Reading the interface of an LptC minibinder

The starting design is a 65-residue minibinder that rests its strands and a helix against LptC from Flavobacteriaceae, the periplasmic protein of the LPS export ABC transporter. Every structure and outcome here comes from computation, not from experiment.

Target sequence: MNRILLLLIIVSLCSCQNDEKDDGNLITADKIGPLTKTAKVFQLDSIFSADSVARKKTDYLYKQSSQIVVYNNNGNEKLILNPHIEFDSTSEIGNIQVKDSVYHTKKGLNINSTFKDITTNYKISRIENTLNAIVIFIDEINIYVTIDKAFIDGEAKYNTDIAIEPTQIPDNAKIKHFWIGWK

Starting design: PKLEDLKYVYFLKKGEKEFEFYKDKDGKIYAFLRESENSLRLLFFPFEDDSADLILFIYKNILRD

Predicted starting complex, target first:
Amino acid sequence: MNRILLLLIIVSLCSCQNDEKDDGNLITADKIGPLTKTAKVFQLDSIFSADSVARKKTDYLYKQSSQIVVYNNNGNEKLILNPHIEFDSTSEIGNIQVKDSVYHTKKGLNINSTFKDITTNYKISRIENTLNAIVIFIDEINIYVTIDKAFIDGEAKYNTDIAIEPTQIPDNAKIKHFWIGWK
Amino acid sequence: PKLEDLKYVYFLKKGEKEFEFYKDKDGKIYAFLRESENSLRLLFFPFEDDSADLILFIYKNILRD
């Protein structure tokens, strides 16, 4: 009797005091807004029923792509979804490009964020020097972002074999691409 | 495009896959898979230098474990 009352009090207090609302646009390690990492392609129209959902098929030479684009009511892209298995309606989603700043992480990271916003709020898992971009991984929330190499100087800008250190990236360097990568 | 008209830029290796990247005179990026000493296979239409498609290609084929 006393243990049941204590459990009810604890549950009630947690619920009442943790009223930070998910505004429908939250990015976590396993979801972005209404989309979870277990969702299947055939469910996307229902999941995004308040948006416009378009299925785009690309079949050029050696590229085969079945991207799904979610548009807001103004006709602007919100998300570009890339399934793990192309052209398979039972596939889950593998990669998502975030195009709309309404989407944000718990600590406020979005497509308009800077390198300072990343380092202030998250642990960088690795930095990759690629052909066209600095790629920064934040594995705790399954995201990777790109920063234009125009923000850095020196040999690493033109030689991908040279590692980029966090100290080489200016605090005000803006995110260029914002990606979610689900395994 | 003819390979002789492209400038070699980068080589990346992931496991047994060897990728060569070439740039044309307009700055567009071509990704090839090295199949043998004498065989390159074009993987994609050219990427724009800063394209999201190039980033996704690099992530899926090179950066992801």

On the binder's strands, V9, Y10, F21 and I29 gather around target L131. The binder's helix lays I55, L56, Y59 and L63 across target strands that carry F137, Y144 and W179. Binder D50, D53 and K60 form salt bridges with target K176, K63 and E86, respectively.

Each step edits the best binder so far, the incumbent, and is compared with it.

1. Q: Helix residue D53 pairs with target K63, while its neighbour L54 has no lasting contact. How does D53W+L54Q look for binding? A: Very poor; predicted binding deteriorates sharply. The variant cannot be placed reliably. Losing the salt bridge or disturbing the helix could be responsible, but neither edit can be singled out.

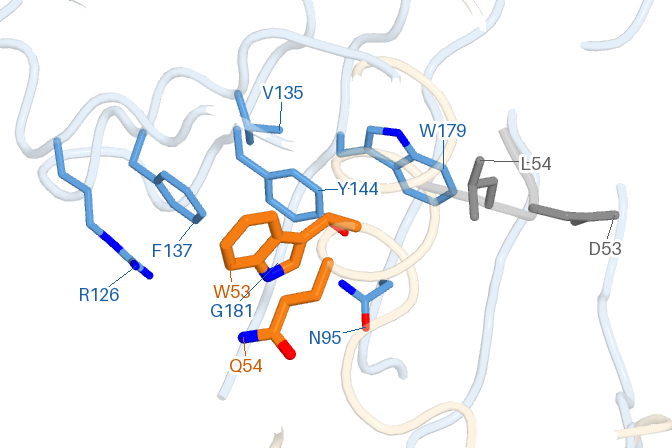
D53W+L54Q laid onto the earlier pose near target F137, Y144 and W179, with old side chains gray, new ones orange and target residues blue. Throughout, dashed lines are the polar contacts of just the one model drawn; some don't hold up in repeat predictions, and the text doesn't count them.

2. Q: Binder loop residue F45 leans on target Y60. How does F45G alter recognition of the target? A: Predicted recognition improves greatly, making this the incumbent. G45 forms a backbone-to-backbone hydrogen bond with target L61, and binder L42 gains contact with target L61 and Y62. Glycine's flexibility and lack of bulk probably let the backbones approach.

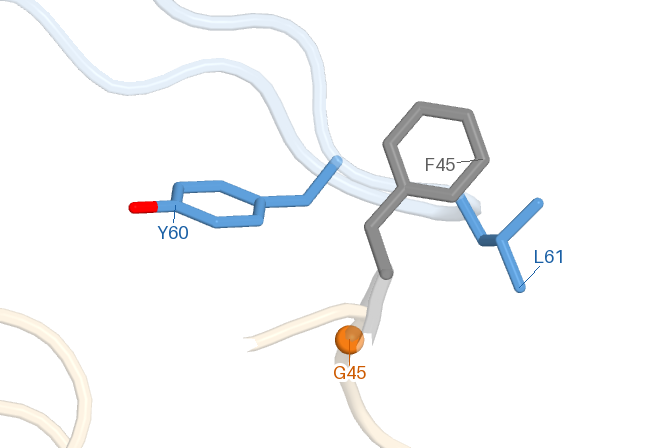
F45G beside target Y60 and L61.

3. Q: Y59, on the binder's helix, lies against target N95, F137 and Y144. With Y59S, would the complex be more or less stable? A: Far less stable, by prediction. Serine hydrogen-bonds to target Y144 but no longer reaches N95 or F137. That bond apparently cannot replace a broad ring covering a partly aromatic surface.

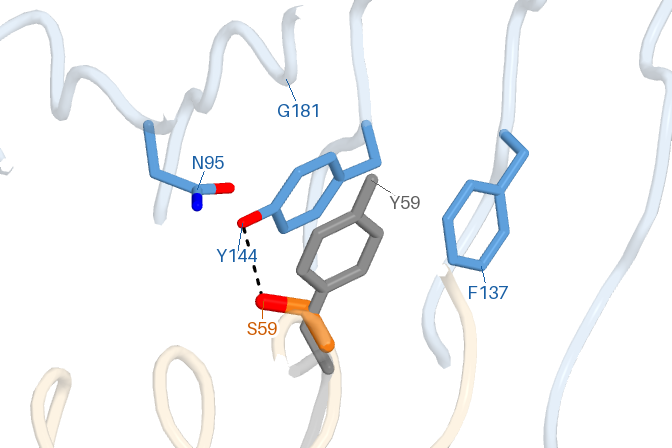
Y59S with target N95, F137 and Y144.

4. Q: On the binder's strands, F11 makes a backbone hydrogen bond to target T160, and F44 touches target Y60 and K63. How does F11K+F44E fare? A: It is predicted to fare better, and both edits carry forward. K11 only grazes target T160, while E44 still meets K63. Binder G45 switches its backbone bond to target Y62, and binder D53 regains its salt bridge with target K63. This resettling may explain the gain, though neither edit is isolated.

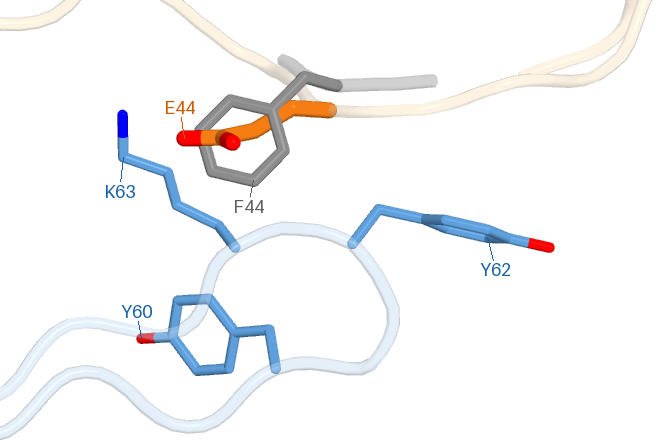
F44E with target Y60, Y62 and K63.

5. Q: Binder Y10 touches target T130, L131 and T160, and binder L56 sits against target N82, N95 and W179. How does Y10G+L56Q look for binding? A: Unremarkable, with predicted binding about unchanged, so the incumbent stays. G10 hardly reaches target L131, while Q56 hydrogen-bonds to N82 and keeps contact with W179. Both edits could be harmless, or their effects could cancel.

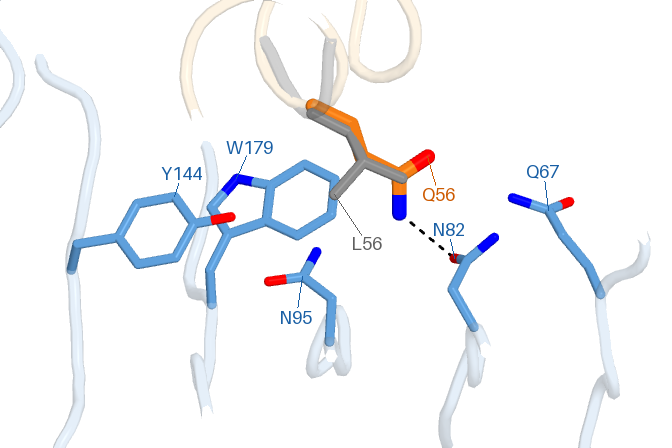
L56Q among target N82, N95 and W179.

6. Q: The incumbent's helix still holds L56 against target N82, N95 and W179. How does L56Q alone alter recognition? A: Modelled recognition worsens. Glutamine touches target N82 and W179 but loses N95. A polar amide is costly to bury, so this site probably prefers a hydrophobic side chain. By inference, Y10G offsets that cost in step 5.

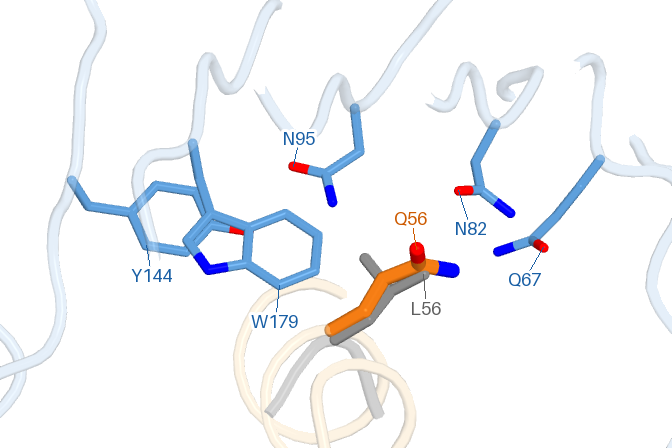
L56Q with target Q67, N82, N95 and W179.

7. Q: A52, in the binder's helix, rests on target W179. Would A52G make the complex more or less stable? A: Less stable, in the prediction. G52 trades that contact for a backbone hydrogen bond to target H177, and binder L42 and G45 lose their hold on target Y62. Removing the methyl group seems to shift how this incumbent sits.

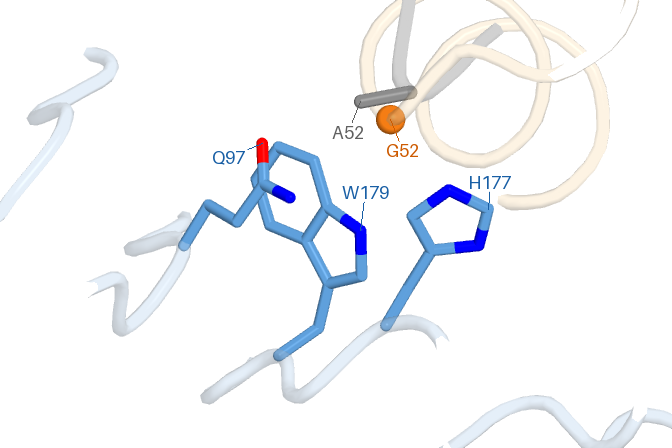
A52G near target Q97, H177 and W179.

8. Q: On the binder's first strand, V9 touches target L131, and Y10 spans target T130, L131 and T160. How does V9L+Y10S fare? A: Better, by prediction, and it becomes the incumbent. L9 only brushes target L131, but S10 and binder F21 settle against it. Binder L12 reaches target T160, and binder D53 hydrogen-bonds to target Q67. A smaller residue at position 10 may make room for its neighbours, though this pair cannot establish that.

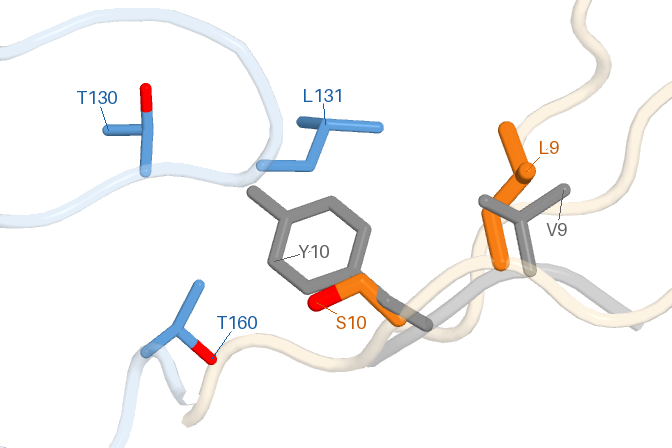
V9L+Y10S with target T130, L131 and T160.

9. Q: Binder L9 makes only glancing contact with target L131. How does the reversal L9V look for binding? A: Unremarkable; predicted binding is about the same, and L9 stays. Valine's contact is just as faint, which points to Y10S as the useful edit in step 8.

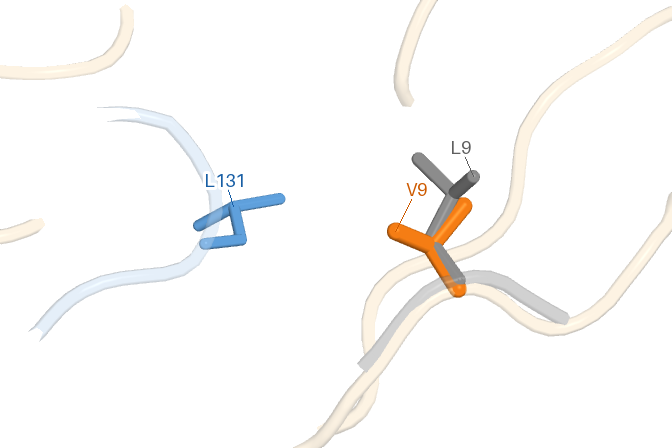
L9V beside target L131.

10. Q: F21, on the binder's second strand, presses against target L131, while binder loop residue P46 skims target Y60 and K63. How does F21M+P46I alter recognition? A: Predicted recognition worsens greatly. M21 has no consistent contact, I46 meets target Y62, and binder L12 leaves target T130. Losing the aromatic ring, proline's restraint on the loop, or both could be the cause.

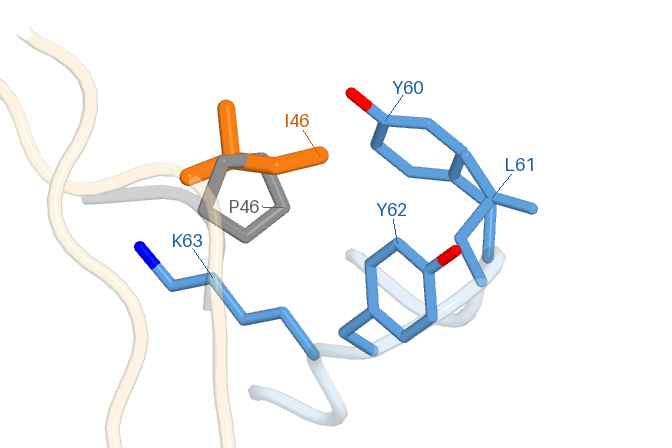
P46I with target Y60, L61, Y62 and K63.

11. Q: Binder F21 again starts against target L131. With F21I alone, would the complex be more or less stable? A: It is computed to be less stable. Isoleucine scarcely reaches target L131, and binder K11 and L12 lose their contacts with target T160. The larger, flat ring probably both covers the target leucine and supports the neighbouring strand.

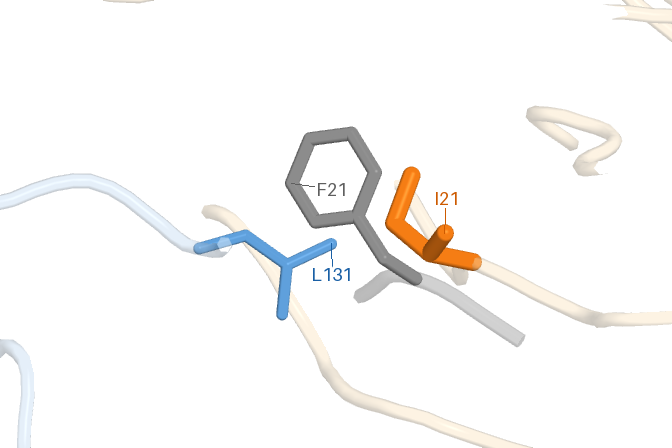
F21I beside target L131.

12. Q: L42, on the binder's fourth strand, lies against target Y62. How does L42E fare? A: About equally in the prediction, so it is not kept. Glutamate stays against target Y62 and adds a hydrogen bond to it, but binder G45 loses its backbone bond and binder D53 its salt bridge. The gains and losses plausibly balance.

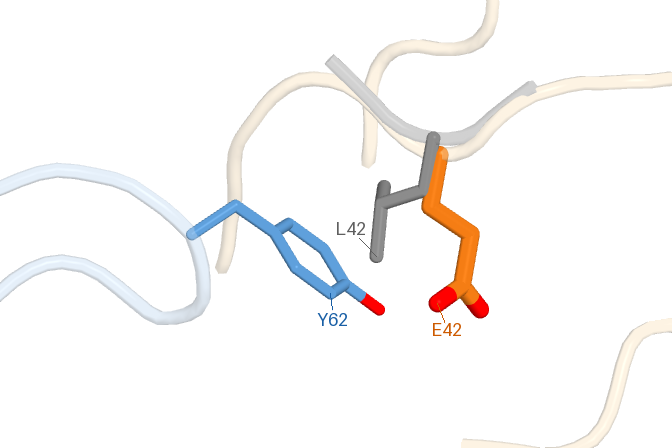
L42E beside target Y62.

13. Q: Binder E44 lightly touches target Y62 and K63, and binder L56 contacts target N82, N95 and W179. How does E44S+L56F look for binding? A: Unremarkable, with predicted binding little changed and the incumbent retained. S44 grazes target Y60, while F56 keeps leucine's partners. This fits a preference for hydrophobic character at position 56, with some latitude in shape.

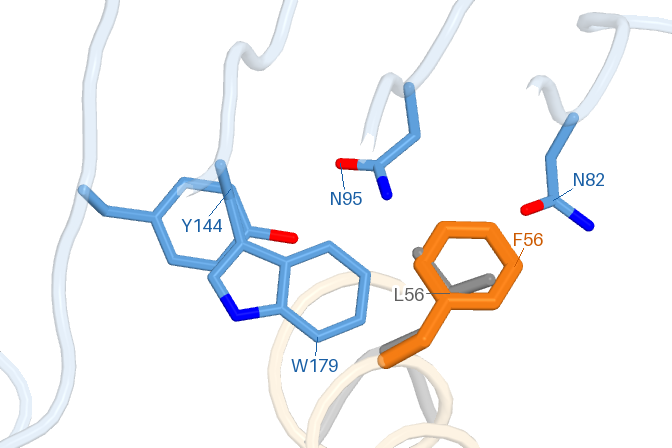
L56F among target N82, N95, Y144 and W179.

14. Q: Binder loop residue D50 hydrogen-bonds to target N132 and pairs with K176, close to the like-charged target D148. Binder I55 rests on target T146 and W179. How does D50Q+I55V alter recognition? A: Modelled recognition is essentially unchanged, and neither edit is kept. Q50 hydrogen-bonds to target K176, and V55 retains isoleucine's contacts. Neutralising position 50 may remove repulsion along with attraction.

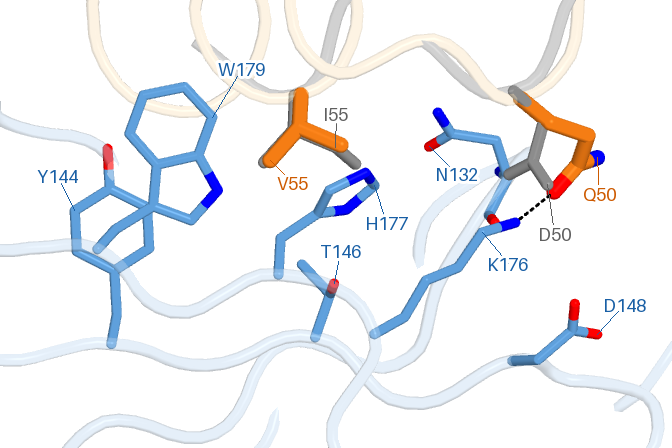
D50Q+I55V with target N132, T146, D148, K176 and W179.

15. Q: In this incumbent, A52 only skims target Q97, H177 and W179. Would A52G now make the complex more or less stable? A: About equally stable, by prediction, so alanine stays. Glycine makes the same faint contacts. The methyl group probably matters less than in step 7 because it no longer rests firmly on target W179.

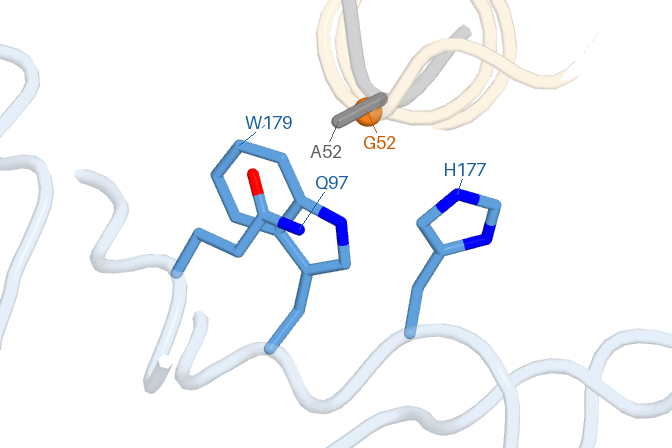
A52G with target Q97, H177 and W179.

16. Q: Binder S10 touches target L131, and binder K60, on the helix, brushes target E86 and N95. How does S10G+K60L fare? A: It is predicted to fare about equally, leaving the incumbent in place. G10 grazes target L131, and L60 has no steady partner. Neither the serine hydroxyl nor the lysine charge appears essential.

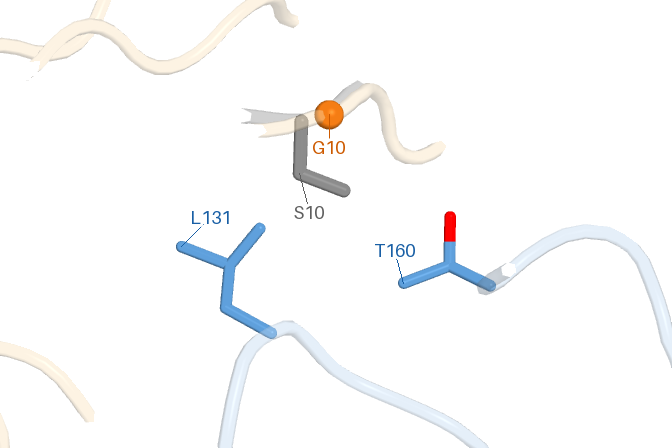
S10G near target L131 and T160.

The best design overall is the incumbent from step 8, carrying V9L+Y10S+F11K+F44E+F45G. Its predicted binding is far better than the start's, and its interface is modelled with confidence.

Final design: PKLEDLKYLSKLKKGEKEFEFYKDKDGKIYAFLRESENSLRLLEGPFEDDSADLILFIYKNILRD

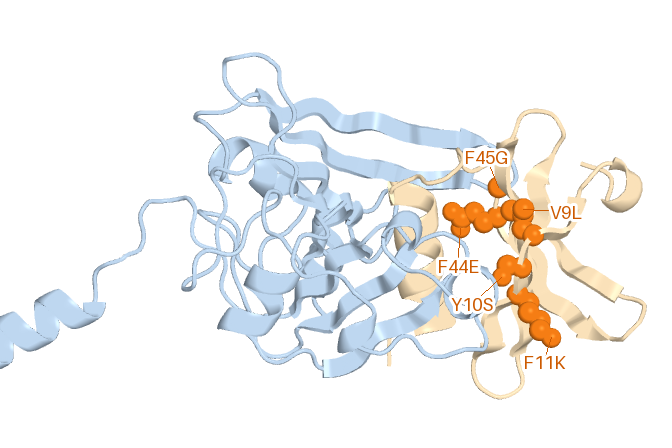
The whole final complex, with the target pale blue, the binder pale orange and side chains that differ from the start as orange spheres.

So what does this target want? On the binder's helix, the predictions favor a large aromatic at 59 against target F137 and Y144, and a hydrophobic residue, leucine or phenylalanine, at 56 against target W179. Binder I55 and L63 extend that surface, while D53 supplies a negative charge for target K63. Around target L131, they favor phenylalanine at binder position 21 and a small residue at 10. Beside target Y62, they favor glycine at binder position 45, where the backbones can pair.

Binder positions 9, 42, 50 and 60 appear to tolerate the replacements tried, and K11 and E44 are favored only as a pair. The predictions argue against shrinking Y59 to serine, making L56 polar or replacing the ring of F21, and against the combinations D53W+L54Q and F21M+P46I. Alanine at 52 is the safer choice where it meets target W179. Above all, they warn against giving up a well-covered hydrophobic patch for a new hydrogen bond.